# Designing a minibinder against a Rhodobacterales CPCC domain protein

The target was a cysteine-rich CPCC domain-containing protein from Rhodobacterales.

Target sequence: MSDKKPNISDMFVTLIAKMEARDLSGAKDIDGWFLCPCCQQPTLTEREEYETCPLCLWIDDGQDDGDADDLLPMSENEQTLTQARANFADHGDRFTADASRDAVVQTPARKAALRYLEEVRAGKPFDIEAFHTRLAKLEEHP

Starting minibinder: MNEELLEKFLEKVKEYNPSAYKMFTSFKEKNPELIEELFSNPEKIKEVIDVMKKAEKKHEKIAVIEEVLEEILQ

Backbone model:
Amino acid sequence: MSDKKPNISDMFVTLIAKMEARDLSGAKDIDGWFLCPCCQQPTLTEREEYETCPLCLWIDDGQDDGDADDLLPMSENEQTLTQARANFADHGDRFTADASRDAVVQTPARKAALRYLEEVRAGKPFDIEAFHTRLAKLEEHP
Amino acid sequence: MNEELLEKFLEKVKEYNPSAYKMFTSFKEKNPELIEELFSNPEKIKEVIDVMKKAEKKHEKIAVIEEVLEEILQ
């Protein structure tokens, strides 16, 4: 790759090679909810469907552990999965702290969802129905 | 750019494979000038089709995009 902007044919060559190398057959789920590769929570209906995770806002382009350090040329995420995971761990979404201020509203619903997960990490049994009730409120509140 | 051709392409892709539509829409949002060039230049469309034809494992999303690109060139 050069420091010039690549042409669209070159971008597709790269994208196709990444898609061909990917193996999501071992993707984990809880009760039919696949784990988002960024936040590791059961938020996705399927993998590699460009679904936006309602919690961390990662757009699931199919990246996972094997290509977590790749910056995909056409990705709306505009970051590596590794970077997104670190951002989620730090402040609860995939964006950098600066971008998060503009991209994510810290509603009571969002704070409640993140607090629930903190309680689970502290020993509360995970209840997927309780988790999804909170996600539904998060999606209702802009 | 040929806005009508782009709209026709996106409608057909969305109908056949919503995930391929989301993928291409994400690409368009981040690369608007490249998409404008693609849909203004049939030779660029042919180049992209040729790249997709060379894929050994034809991913479902790539196959849909290739098919619709071929259709709009007719």
């Amino acid at each position: 790759m050069s420091d010039k902007k690549p042409n669209i044919s070159d971008m597709f060559v790269t994208l196709i090679a990444k898609m061909e190398a990917r193996d999501l057959s071992g993707a984990k789920d809880i009760d039919g909810w696949f784990l988002c590769p960024c936040c590791q929570q059961p938020t996705l209906t399927e993998r590699e469907e460009y679904e936006t995770c309602p919690l961390c806002l990662w757009i699931d382009d199919g990246q996972d552990d094997g290509d977590a350090d790749d910056l995909l040329p056409m990705s709306e995420n505009e970051q590596t999965l590794t970077q997104a995971r670190a951002n989620f761990a730090d402040h609860g979404d995939r964006f950098t702290a600066d971008a998060s201020r503009d991209a994510v509203v810290q509603t009571p619903a969002r704070k409640a969802a993140l607090r629930y997960l903190e309680e689970v990490r502290a020993g509360k049994p995970f209840d997927i129905e309780a988790f999804h009730t909170r996600l539904a409120k998060l999606e209702e509140h802009p | 750019m040929n806005e009508e051709l782009l709209e026709k392409f996106l409608e057909k892709v969305k109908e056949y494979n919503p995930s391929a539509y989301k993928m291409f829409t994400s690409f368009k949002e981040k690369n608007p000038e490249l998409i404008e060039e693609l849909f203004s230049n049939p030779e660029k469309i042919k180049e992209v089709i040729d790249v997709m034809k060379k894929a050994e494992k034809k991913h479902e999303k790539i196959a849909v995009i290739e098919e619709v690109l071929e259709e709009i060139l007719q």

All structures and binding effects described here were predicted by computation, and none was measured.

1. The first candidate changed the starting design, our initial template, from K to Y at position 30 and V to F at position 48. It was a far poorer predicted binder. The binder's K30 had formed a salt bridge with target E78. Tyrosine kept some packing there and reached target M11 and M74, but had no charge to pair with the glutamate. F48 spread from target F12 onto I8 and S9, while the binder's V51 lost contact with F12 and V13, suggesting that the ring crowded this patch.

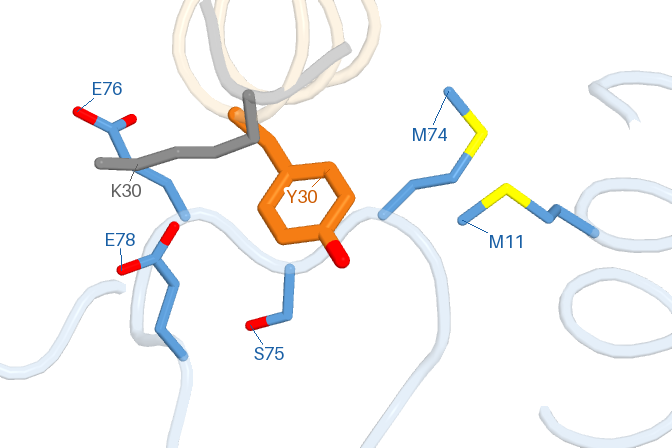
K to Y at binder position 30 near target M11, M74 and E78, with the old side chain gray, the new one orange and target residues blue. Throughout, dashed lines are the polar contacts of just the one model drawn; only those that persist from model to model count as bonds in the text.

2. Next came L to F at position 34 and E to D at position 56, a pair that was far inferior by the score. The leucine had touched only target M11, whereas the ring also lay along K5 through I8. D56 kept its backbone hydrogen bond to target E20 but placed a negative charge near that glutamate. The K30 salt bridge disappeared too, so the wider packing may have come at the expense of polar contacts.

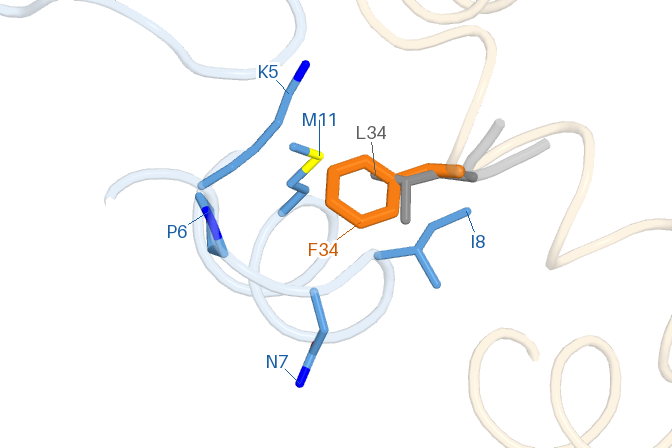
L to F at binder position 34, with target K5 through I8 and M11.

3. With M to I at position 23 and F to Y at position 27, the candidate was expected to be a much weaker binder. The complex could not be placed reliably. In the template, M23 had rested against target M19 and Y50, and F27 against F12 and M74. A branched side chain or an added hydroxyl could have disturbed this largely nonpolar area, though there were no dependable contacts to confirm it.

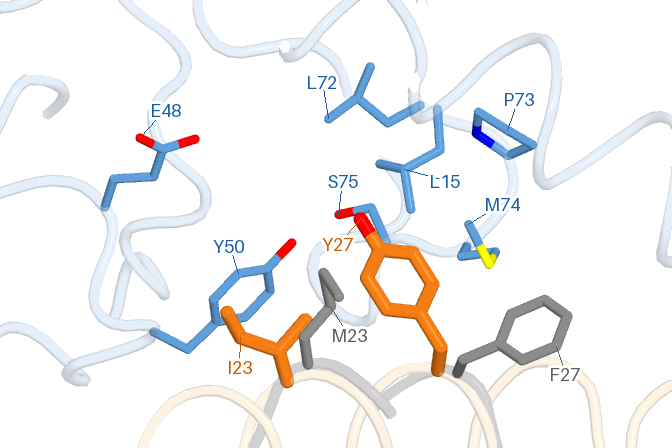
M to I at binder position 23 and F to Y at 27, overlaid on the template's pose near target L15, Y50 and M74.

4. Mutating K to M at position 30 and E to F at position 56 gave a far poorer predicted binder. Its placement on the target was also uncertain. Methionine removed the charge that had paired with target E78, and phenylalanine put a large nonpolar group in the loop whose backbone had bonded to target E20. Either could have contributed.

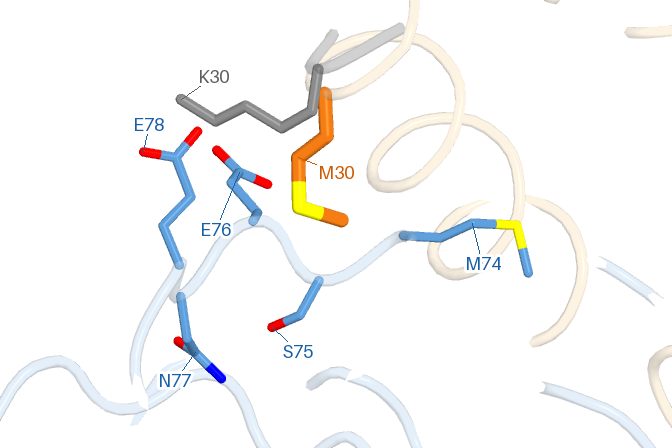
K to M at binder position 30, overlaid on the template's pose beside target M74 through E78.

5. This candidate combined S to K at position 19 with V to I at position 48 and was far inferior by the score. No trustworthy binding arrangement emerged. The small S19 had hydrogen-bonded to target E49 and the backbone of target E48. Lysine might seem a natural partner for glutamates, but it could not be assumed to replace those short-range bonds. Isoleucine also added bulk where valine had met target F12.

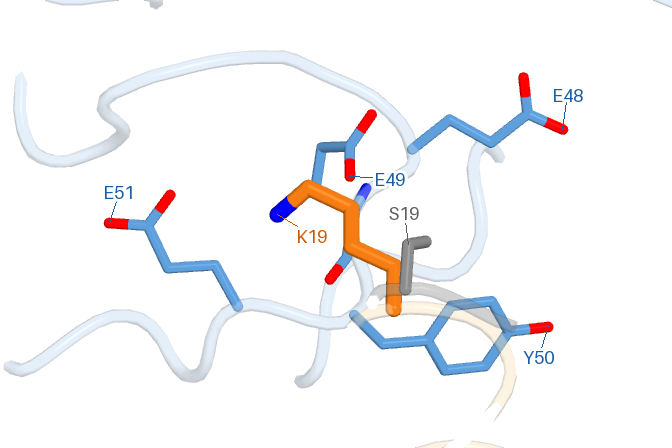
S to K at binder position 19, overlaid on the template's pose beside target E48 through E51.

6. The mutations K to V at position 22 and F to Y at position 27 made for a much poorer predicted binder. V22 still touched target Y50, as lysine had. Y27 gained a hydrogen bond to Y50 and contact with target L15, and kept M74, but no longer reached F12. Both candidates with Y27 fared badly, which hinted that an unadorned ring suited this spot, although each carried a second mutation.

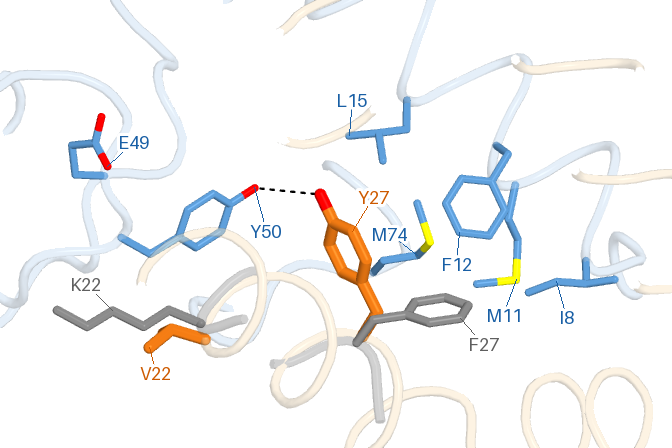
K to V at binder position 22 and F to Y at 27, with target F12, L15, Y50 and M74.

7. Two tyrosines went in together, S to Y at position 26 and I to Y at position 62. The result was expected to be a far weaker binder. Serine had hydrogen-bonded to both the side chain and backbone of target E76, while Y26 found no consistent partner. Y62 kept target M19 but traded I16 for L15. The large rings apparently could not take over the roles of the smaller residues.

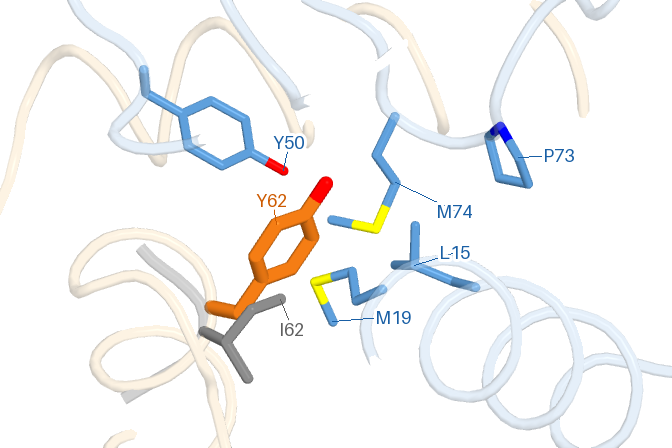
I to Y at binder position 62 near target L15 and M19, with the old binder overlaid on the new pose.

8. Changing K to R at position 30 and V to A at position 48 was inferior by the score. R30 lay against target M74, S75 and E78, but formed no salt bridge. Alanine still touched target F12, with less nonpolar surface to offer than valine, and the binder's E47 lost its hydrogen bond to target S9.

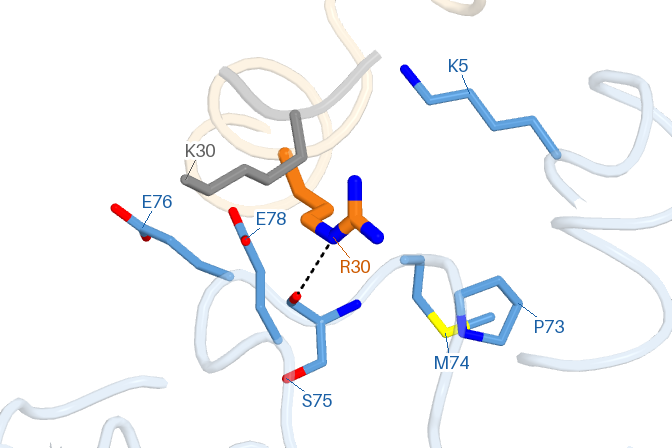
K to R at binder position 30, with target P73 through E76 and E78.

9. K to R at position 30 returned, this time with K to R at position 22. The candidate was a better predicted binder and became the template. R22 preserved the packing on target Y50 and added a hydrogen bond to the backbone of target E49, a good use of arginine's several donor groups. R30 kept the salt bridge to target E78 and extended its contacts to M74. R30 was thus compatible with a gain, though the credit could not be divided between the arginines.

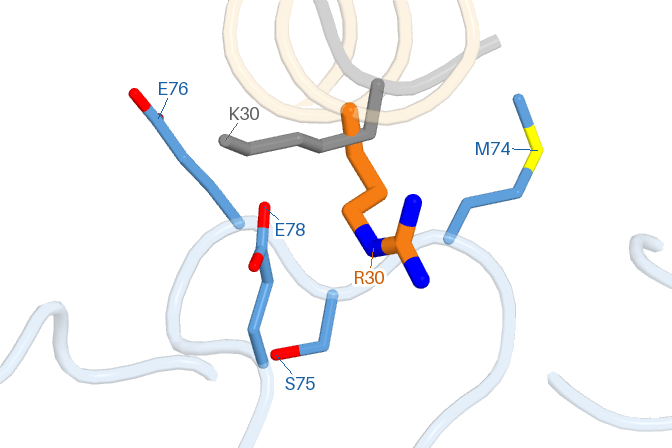
K to R at binder position 30, with target M74, S75, E76 and E78.

10. The new template received S to Y at position 26 and E to T at position 47, yielding a far poorer predicted binder. Y26 did contact the target this time, at Y50, I59 and E76, but serine's hydrogen bond to E76 was gone. The binder's S19 also lost contacts with target E49. Position 47 only grazed target S9 before and after, so the changes around position 26 seemed the likelier cause.

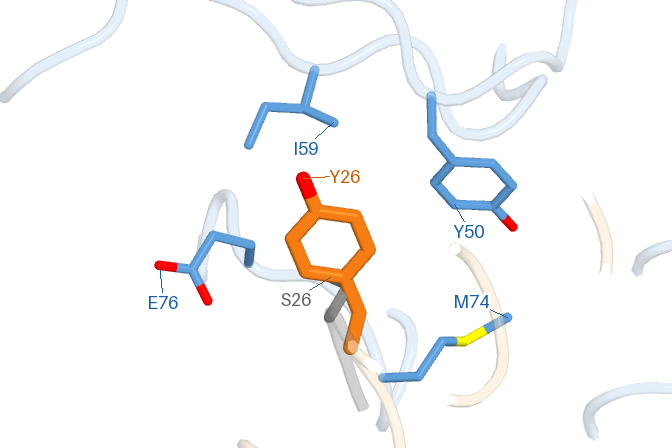
S to Y at binder position 26, with target Y50, I59, M74 and E76.

11. This candidate carried M to I at position 52 and I to L at position 62. It was superior by the score, and both mutations joined the template. I52 met target F12 as methionine had. L62 retained target I16 and M19 and now reached F12 too, perhaps because its branching fitted that helix face more closely. The binder's N31 gained contact with target M11 and a hydrogen bond to the P73 backbone. S26 switched its hydrogen bond to the backbone of target E76, and R30 lost its salt bridge, which was evidently not essential to a good score.

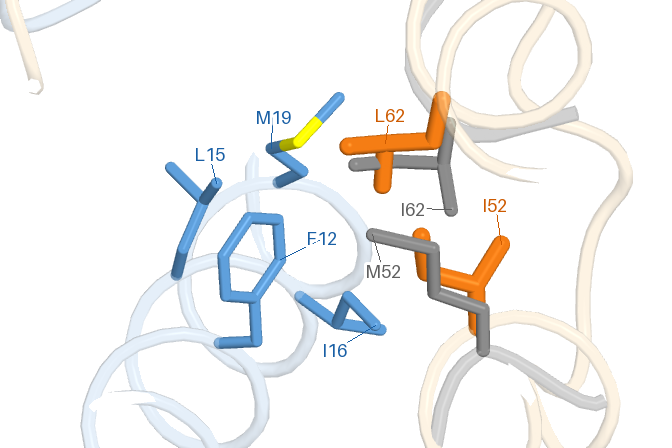
M to I at binder position 52 and I to L at 62, with target F12, L15, I16 and M19.

12. With R to P at position 30 and A to K at position 55, the design was expected to be a much weaker binder. Proline held none of arginine's contacts with target M74, S75 and E78, and may have distorted its helix. K55 kept alanine's contact with target I16 and gained a salt bridge to E20, but the neighboring binder residue E56 lost its backbone bond to E20. The new charge pair was not enough to rescue the candidate.

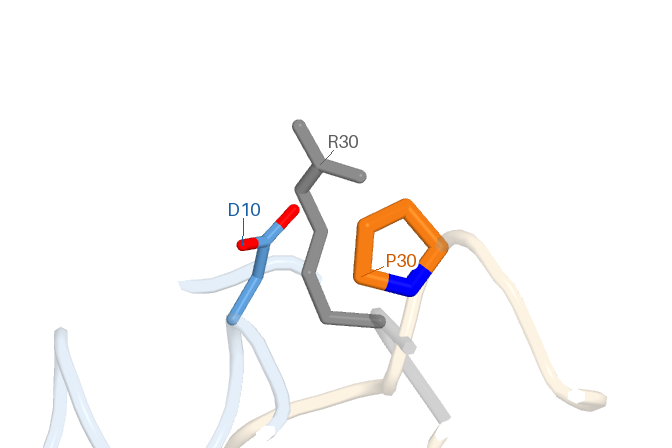
R to P at binder position 30, with target D10 drawn and the old binder overlaid on the new pose.

13. Reverting R to K at position 22, together with V to A at position 48, gave a poorer predicted binder. Lysine stayed against target Y50 but lost arginine's hydrogen bonds to the E49 and Y50 backbone. Alanine kept target F12 but no longer reached I8. Both losses plausibly mattered, and every replacement of V48, larger or smaller, had appeared in an inferior candidate.

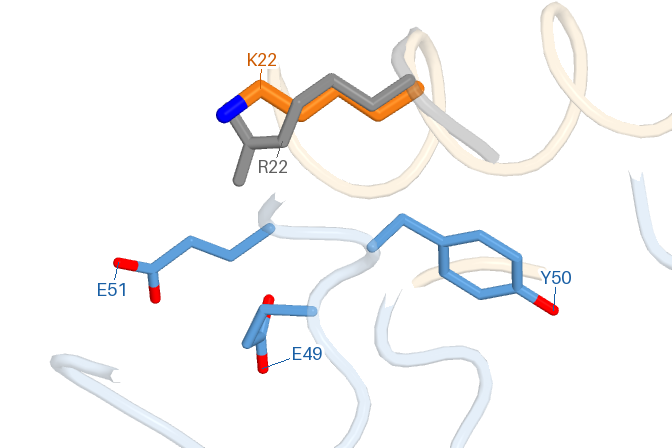
R to K at binder position 22, with target E49, Y50 and E51.

14. The pair L to V at position 34 and K to Y at position 61 was far inferior by the score. V34 kept target M11 and added I8. The bigger change was at K61, which had bonded to the backbone of target E48, formed a salt bridge with E49 and packed against Y50. Tyrosine merely brushed those residues, suggesting that this acidic stretch favored a flexible, positive side chain.

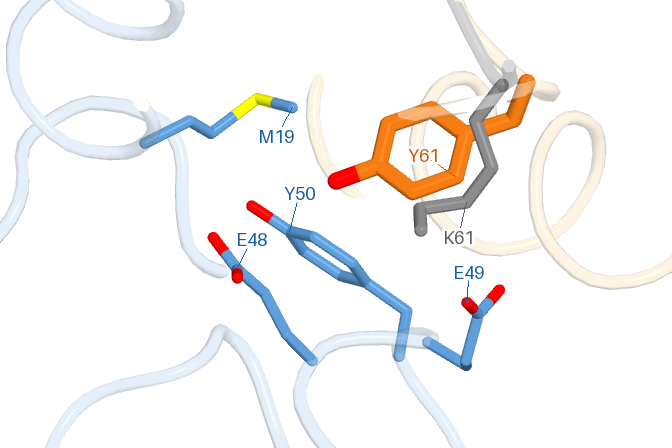
K to Y at binder position 61, with target M19, E48, E49 and Y50.

15. Mutating E to K at position 29 and L to E at position 38 produced a far poorer predicted binder. The modelled complex was too uncertain to read. E29 had sat near the like-charged target E76, so lysine looked chemically reasonable. L38, however, had covered target I8, and putting a charge against that nonpolar side chain may have outweighed any benefit.

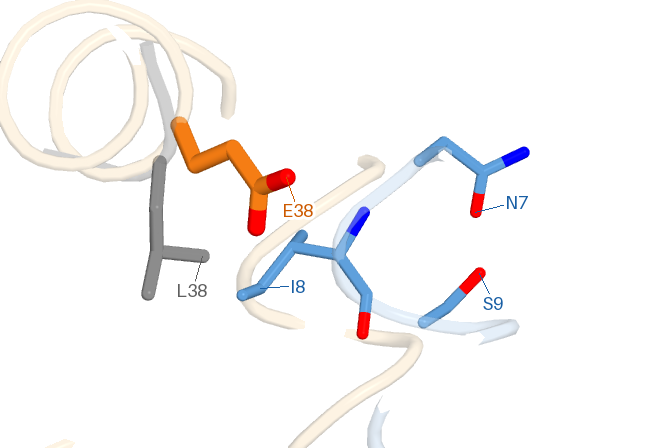
L to E at binder position 38, overlaid on the template's pose beside target N7, I8 and S9.

16. This candidate introduced I to M at position 35 and A to M at position 55, and was expected to be a weaker binder. Position 35 made only glancing contact with target I8 either way. Alanine had packed against target I16, yet the longer methionine only skimmed I16 and E20. The binder also lost the hydrogen bond from H59 to target E20 and the salt bridge from K61 to target E49, perhaps because the loop had to make room.

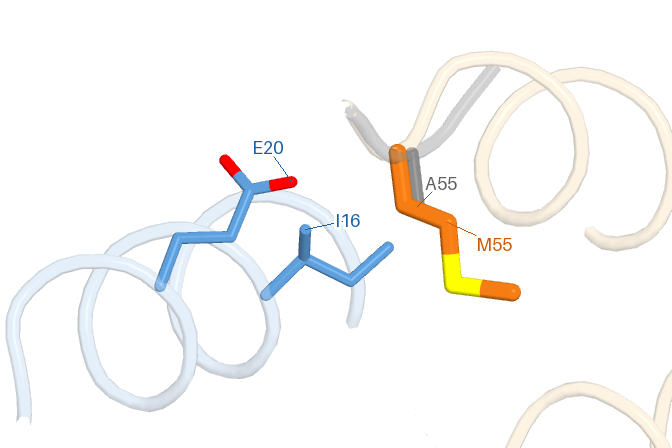
A to M at binder position 55, with target I16 and E20.

The best design overall was candidate 11, which carried K to R at positions 22 and 30, M to I at 52 and I to L at 62. It was a far better predicted binder than the starting design, with a confidently modelled interface.

Final minibinder: MNEELLEKFLEKVKEYNPSAYRMFTSFKERNPELIEELFSNPEKIKEVIDVIKKAEKKHEKLAVIEEVLEEILQ

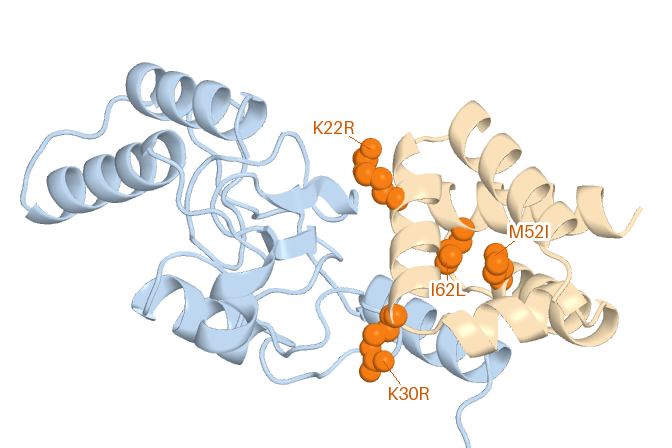
The final complex, with the target pale blue, the binder pale orange and side chains that differ from the start shown as orange spheres.

Because mutations came in pairs, the preferences of single positions remained inferences. The predictions favored well-fitted nonpolar side chains along the target helix from I8 to M19. The binder's F27, V48, V51, I52 and L62 surrounded target F12, while M23, L34, L38 and the small A55 covered the rest of that face.

Around this core, they favored polar side chains of the right reach. These were serines at binder positions 19 and 26 to bond with target E49 and E76, R22 and K61 against target E48 through Y50, and R30 along target M74, S75 and E78. The backbone of binder residues 56 and 57, together with H59, held target E20. The changes to avoid, by these predictions, were new aromatic bulk at 26, 34, 48, 61 or 62, tyrosine at 27, alanine at 48, long side chains at 19 or 55, an acid at 38 and an uncharged residue at 30.